Substitutions in a minibinder directed against a HIT family protein

The target was a member of the histidine triad (HIT) protein family, with the following sequence: MACCDIFEVFDEKNNLIKEYEHWKLLVRNRNTTLGNCVAITKRHMENFSDITSEEMKEFAHVVKDVERALKQSFSYDKINYLMLMMKDKHAHFHVIPRYAAPRKFAGTQWTDDEWPKSSHLVKAEVPQEVLRQIKKEIIKNL

The starting design was a 93-residue minibinder: DEDEDEDEDDEDFEVELLFDEDEMNEILKTIIKKFKEFAKELGSKARLFVAKDAEEAFNKAIEKYPDDYDTYFYFEYENDDENFFIVLLLEKN

Backbone model:
């Protein structure tokens, strides 16, 4: 099965936080809120219904890890996970921490303008140096 | 001897379909089962809403449980020109 370009789209080379047996966790190169991540299946799975029990069990551990790290790093108030099957049907979840009040990090003030309503993906580009600092903070708290 | 699956009685995992049950398909049943396995592995109570419209699923979930849950999953599933939207609420201890 041909590999899609999802890992290039999310810039795995620079953004990888942790590689699991079945998943890779990356800091997201475009953020709606502070600390956005993406959890991507290693297997190219075009239909989410094909997920194995082993893959789904490991995802629970990915969720536990990322929530612990994001809570300690940025003190989020709530967290959202989104799977959107728009362009590339390679299974992945967007991880979106939510904030009731602003946060300052890496010289930037981060606000969650849609709080407490549902979050939509706003594709605001984040400078590479800021992404590096976010990634470093998340890894420190894994 | 094989044991029968008794998952139907699990009050910690509830599913609400916002469409006629006759429209449920095997693929969607599989996806729901996987989310049940996920919630069990997390040790979390879960409430799952399934609709053919994303805002309907989300609005029903927050109407019924406006502040009870801190973790939200939004999942879109497409099958032959038909979209299903799943909102899963997970309780965090």
């Amino acid at each position: 099965m041909a590999c899609c370009d999802i890992f290039e789209v999310f810039d795995e080379k620079n953004n990888l936080i942790k590689e699991y047996e079945h998943w890779k966790l990356l800091v997201r190169n475009r953020n709606t809120t502070l600390g956005n991540c993406v959890a991507i299946t290693k297997r190219h799975m075009e239909n989410f219904s094909d997920i194995t029990s082993e893959e789904m069990k490991e995802f629970a551990h990915v969720v536990k890890d990322v929530e612990r790290a994001l809570k300690q790093s940025f003190s989020y108030d709530k967290i959202n996970y989104l799977m959107l099957m728009m362009k590339d049907k390679h299974a992945h979840f967007h991880v979106i921490p939510r904030y009731a009040a602003p946060r300052k990090f890496a010289g930037t003030q981060w606000t969650d303008d849609e709080w407490p309503k549902s979050s939509h993906l706003v594709k605001a580009e984040v400078p590479q140096e800021v992404l590096r600092q976010i990634k470093k903070e998340i890894i420190k708290n894994l | 001897d094989e044991d029968e699956d008794e998952d139907e009685d699990d009050e910690d995992f509830e599913v609400e379909l916002l469409f006629d049950e006759d429209e449920m398909n095997e693929i969607l049943k599989t996806i729901i089962k996987k989310f049940k396995e996920f919630a069990k592995e997390l040790g979390s109570k879960a409430r799952l809403f399934v609709a053919k419209d994303a805002e309907e699923a989300f609005n029903k979930a927050i109407e019924k449980y406006p502040d009870d849950y801190d973790t939200y999953f939004y999942f879109e599933y497409e099958n032959d020109d038909e979209n299903f939207f799943i909102v899963l609420l997970l309780e965090k201890n």

The site on the target comprised a helical surface, spanning F48 to E67, and a neighboring β-strand, K78 to M83, with F93 nearby. Helix 1 of the binder lay against the helical surface, while its strand 3 paired with the target strand through backbone hydrogen bonds. All structures, and all judgments of whether binding rose, fell or held, came from computation rather than measurement. Each mutant was compared with its parent, the best design up to that point.

Y69G rendered the binder neither more nor less potent in predicted binding. This loop residue hydrogen-bonded to target K78 through its backbone, which glycine could do equally well, suggesting that the ring contributed little. The starting design remained the parent.

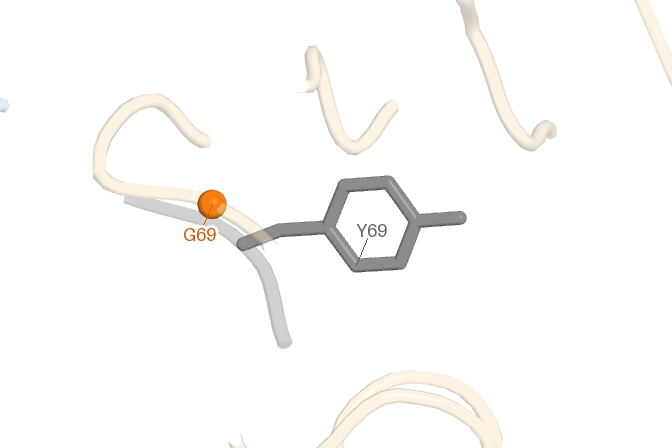
Y69G, with the old side chain in gray and the new residue in orange; target residues, blue in the close-ups, are too distant to be drawn here. Each close-up shows one of several predicted models, with close polar atoms joined by dashes; some don't hold up in repeat predictions, and the text doesn't count them.

Swapping in K34R/Y72K was predicted to leave the design a stronger binder. In helix 1, K34 had rested against target I51 alone. The arginine extended across target I51, T52, S53 and M56 and hydrogen-bonded to S53 and the I51 backbone, as suits a guanidinium group with several donors. In strand 3, K72 gave up the tyrosine's hydrogen bond to target K78 but preserved the backbone pairing. Arginine was the likelier source of the gain, although neither substitution was tested alone. This mutant became the parent.

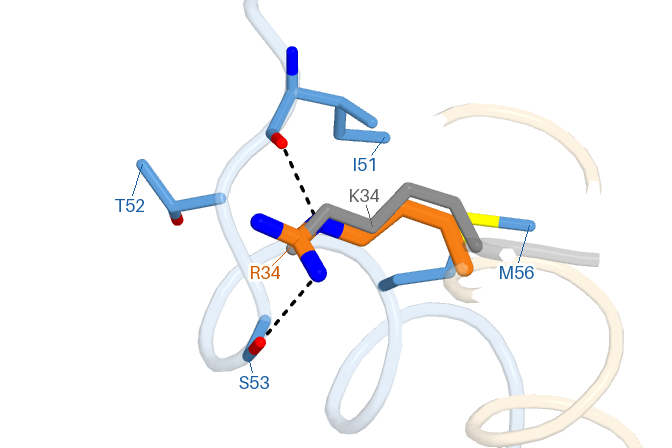
K34R with target I51, T52, S53 and M56.

The modelled outcome of F35P/Y74H for engagement of the target was a large loss. Binder F35 had covered target F48 and M56, whereas proline reached only F48 and, lacking an amide hydrogen, may have strained helix 1. Neighboring R34 also lost its hydrogen bond to target S53. H74 retained the strand pairing and the contact with target L82, so suspicion fell mainly on the proline. Both were discarded.

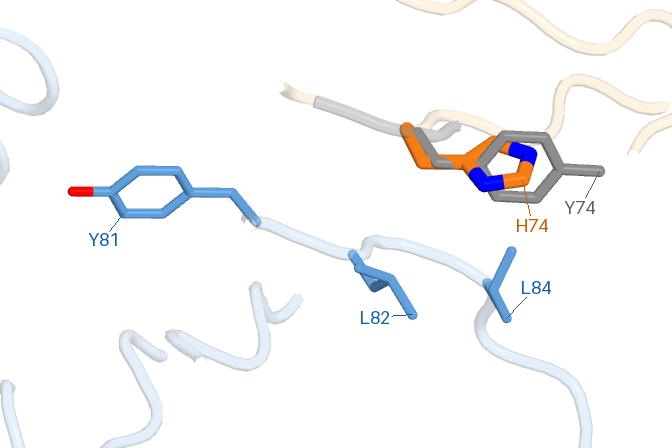
Y74H with target Y81, L82 and L84.

E41K/F73I made the binder less potent in the prediction and was not retained. Lysine still lay against target K57 and A60, but it lost the glutamate's hydrogen bond to target H61 and brought a positive charge near K57. On strand 3, F73 had contacted target F59, Y81 and F93, of which the shorter isoleucine reached only Y81. Either the charge reversal or the underfilled aromatic cluster could have been responsible.

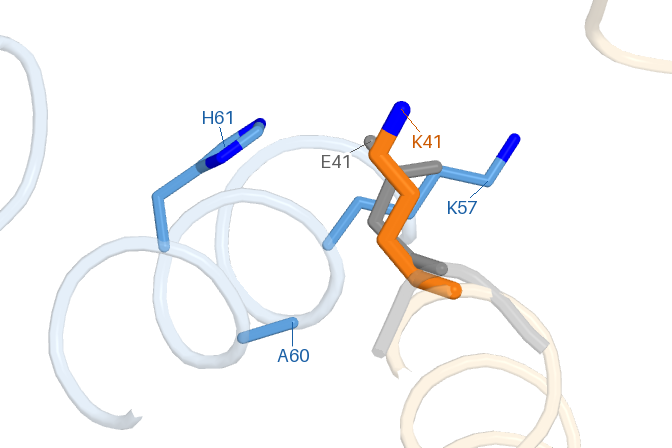
E41K with target K57, A60 and H61.

Introducing I31V/L42M was expected to leave an about equally good binder, and the parent was kept. Valine preserved the contacts of binder I31 with target F48 and S49. At the other end of the helical interface, methionine retained those of L42 with target A60 and K64 and added V63. Both positions stayed hydrophobic, which probably explained the tolerance.

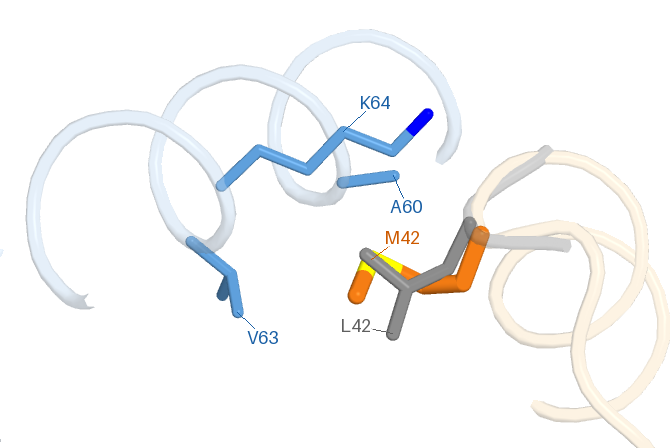
L42M with target A60, V63 and K64.

The computed outcome of E76Q was essentially no change, and the substitution was set aside. Both residues paired with the backbone of target M83 and lay against target L84. Neither interaction required a carboxylate, so the charge appeared dispensable.

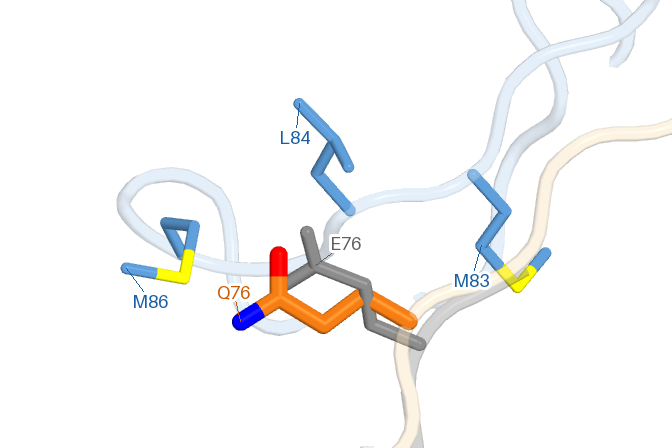
E76Q with target M83, L84 and M86.

L42M/T71V left predicted potency about where it was and did not replace the parent. Methionine again added target V63. Binder T71 had rested on target I79 and Y81, but valine only grazed I79, and the backbone bonds from binder D70 and K72 to I79 disappeared. A new salt bridge between D70 and target K78 may have offset this loosening.

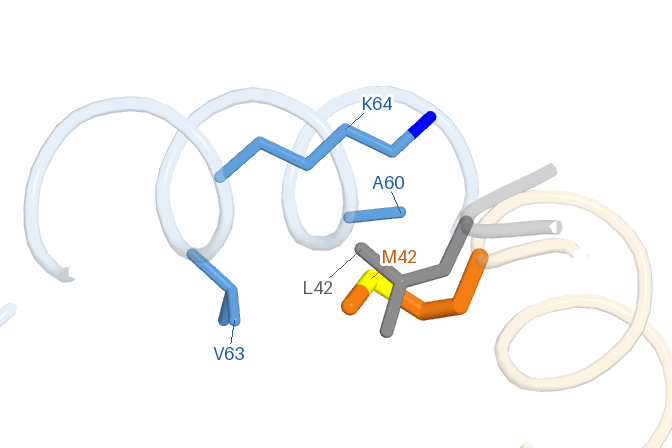
L42M with target A60, V63 and K64.

Swapping in R34Q/F38K/L42I was predicted to give a far weaker binder, and the mutant was rejected. It could not be placed on the target with confidence, so only the parent's contacts could be interpreted. There, binder F38 sat among target M56, F59, A60 and V63, a nonpolar patch where a lysine charge would be costly to bury. Loss of the arginine's hydrogen bonds and the altered branching at position 42 may have contributed as well.

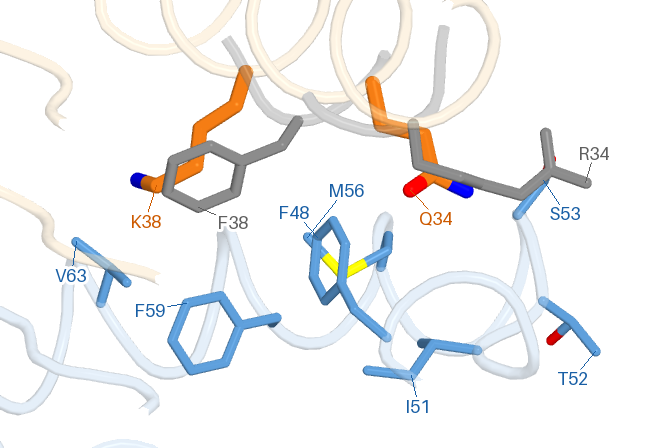
R34Q and F38K with target F48, I51, T52, S53, M56, F59 and V63.

The effect of E41L on modelled engagement was a loss, so the parent stood. Leucine kept the contacts with target K57 and A60 and showed a backbone hydrogen bond to target K64, but its side chain could not hydrogen-bond to target H61. Binder I31 also lost touch with target F48. These losses plausibly outweighed the gain in this background.

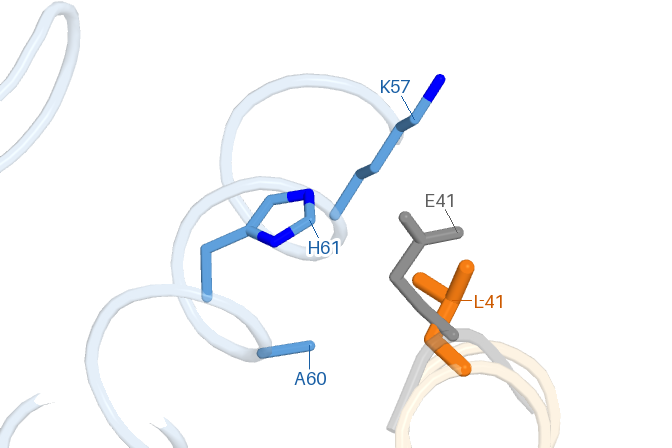
E41L with target K57, A60 and H61.

F58L/E76D rendered the binder no more and no less potent by prediction, and was not carried forward. Position 58, in binder helix 2, only brushed target S118 with either side chain. The shorter aspartate at 76 no longer reached target L84 but kept the backbone bond to target M83, which was perhaps the more important interaction.

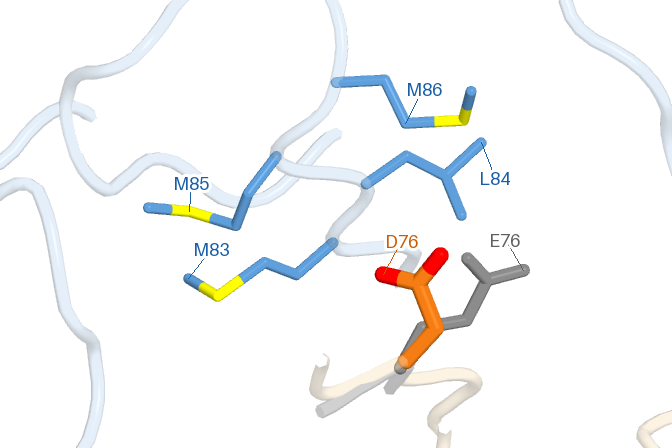
E76D with target M83, L84, M85 and M86.

With L42I/D70V/F73L, the design was expected to be a weaker binder, and all three were dropped. Isoleucine added a contact with target V63, and valine maintained the backbone bond to target I79. Leucine at 73 reached target Y81 and F93 but not F59. Both mutants that removed this phenylalanine thus lost F59 and fared worse, suggesting a need for the full ring, though neither isolated the substitution.

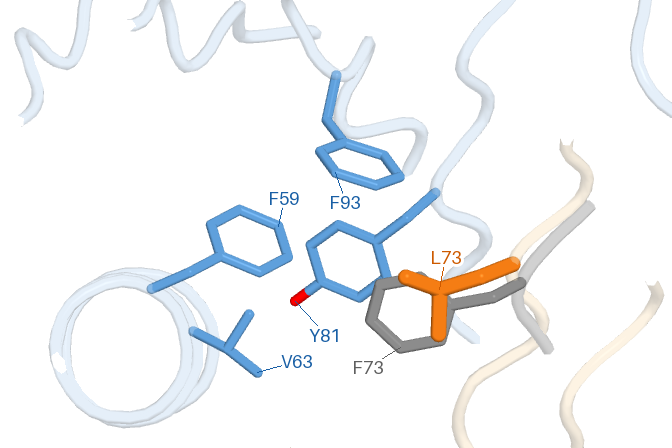
F73L with target F59, V63, Y81 and F93.

The predicted result of L42Q was a loss of engagement, and leucine was retained. Glutamine contacted the same target residues, A60 and K64, so the contacts alone did not explain the difference. A polar amide was presumably a poor match for the alanine methyl group and the aliphatic stem of the lysine.

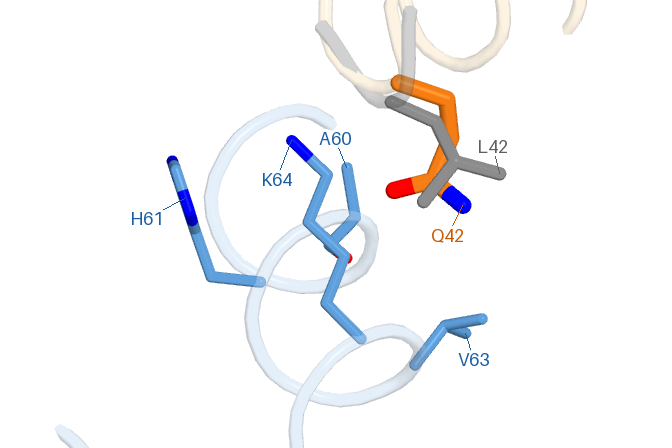
L42Q with target A60, H61, V63 and K64.

F75I rendered the binder more potent in the model. The phenylalanine, on strand 3, had contacted target F48 and M83; isoleucine kept M83 and exchanged F48 for F93. A compact, β-branched side chain favors strand geometry and may have fitted this hydrophobic recess better than the ring. The mutant became the parent.

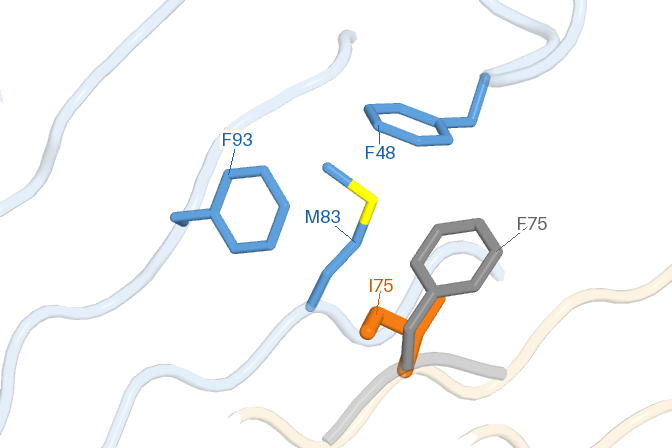
F75I with target F48, M83 and F93.

Swapping in E37D/F58W/I75S left a weaker binder by prediction, and the parent was unchanged. Aspartate preserved the hydrogen bond to target S53 and added a contact with target K57, while tryptophan leaned more fully on target S118. Serine touched target F48 and hydrogen-bonded to the M83 backbone, but gave up the isoleucine's packing against M83 and F93. That loss of nonpolar bulk was the most plausible cause.

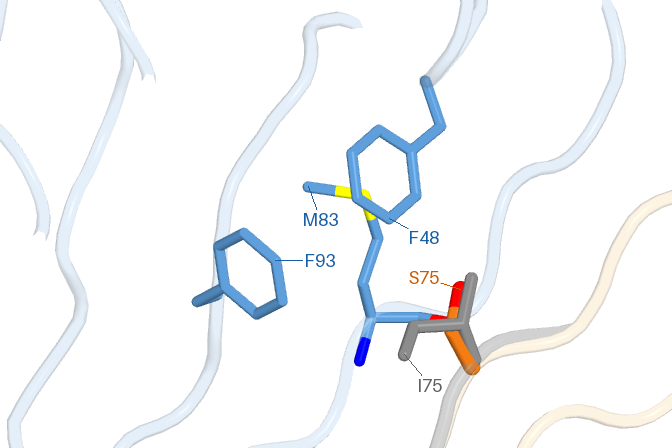
I75S with target F48, M83 and F93.

The computed outcome of E41L/Y74I/E76Q was an improvement, and this mutant became the parent. L41 again lost the hydrogen bond to target H61, while I74 and Q76 reproduced their predecessors' strand pairing and contacts with target L82 and L84. The gains lay elsewhere: binder Y69 met target K78, binder I75 reached target F48, and the backbone of binder E78 bonded to target N47, although binder R34 and E37 lost their bonds to target S53. Because E41L alone had been unfavorable and E76Q neutral, strand-favoring I74 was an attractive explanation. Those tests had preceded F75I, however, and a combined effect remained possible.

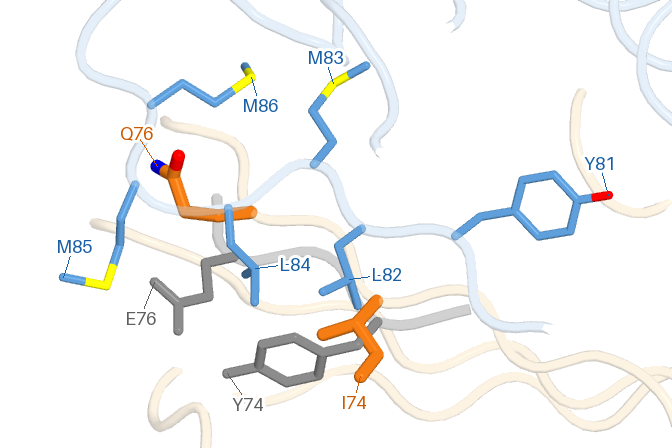
Y74I and Q76, from E76Q, with target Y81, L82, M83, L84, M85 and M86.

In this parent, L42Q made the binder far less potent in the prediction and was rejected. Leucine had packed against target A60, V63 and K64. Glutamine kept K64 and hydrogen-bonded to the A60 backbone but lost V63, and the contacts gained by binder Y69 and E78 disappeared. The new hydrogen bond apparently could not replace hydrophobic packing.

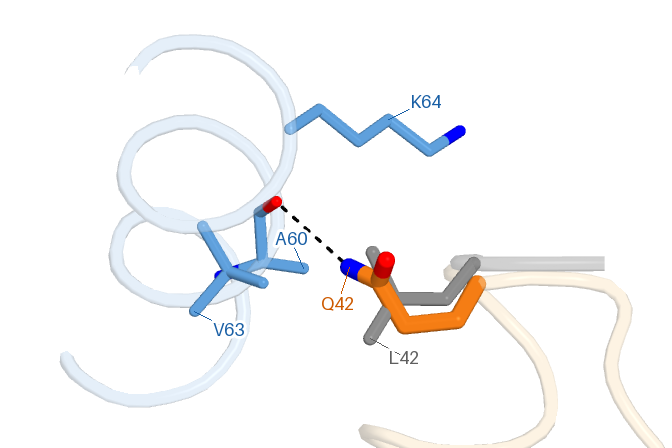
L42Q with target A60, V63 and K64.

The best design, K34R/E41L/Y72K/Y74I/F75I/E76Q, had a confidently modelled interface and was predicted to bind far better than the starting design. Its sequence was: DEDEDEDEDDEDFEVELLFDEDEMNEILKTIIKRFKEFAKLLGSKARLFVAKDAEEAFNKAIEKYPDDYDTKFIIQYENDDENFFIVLLLEKN

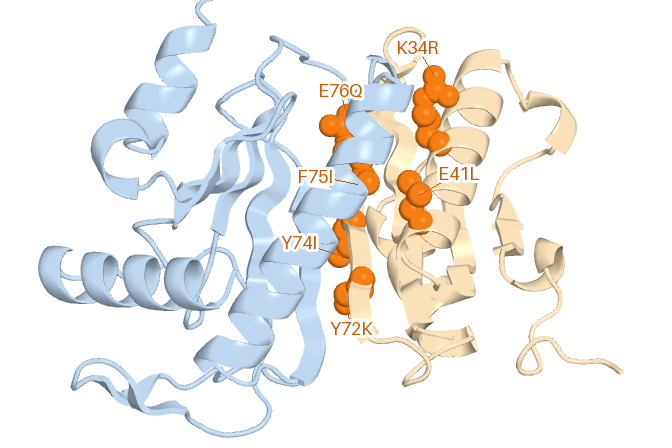
The final complex, with the target in pale blue, the binder in pale orange and side chains that differ from the start as orange spheres.

Overall, the predictions favored a hydrophobic helix face beside a well-paired strand. On binder helix 1, they favored phenylalanine at 35 and 38 to cover target F48, M56, F59 and V63, leucine or methionine at 42 against target A60 and K64, and arginine at 34 across target T52, S53 and M56. On strand 3, they favored backbone pairing with target I79, Y81 and M83, phenylalanine at 73 in the target's aromatic cluster, and isoleucine at 75 against target M83 and F93. Isoleucine at 74 and leucine at 41 were favored only in combination with Q76, while binder positions 69 and 76 appeared permissive. The clearest feature to avoid was a polar side chain such as glutamine at 42. Evidence from combined substitutions also argued against proline at 35, a charge at 38, smaller aliphatic residues at 73 and serine at 75.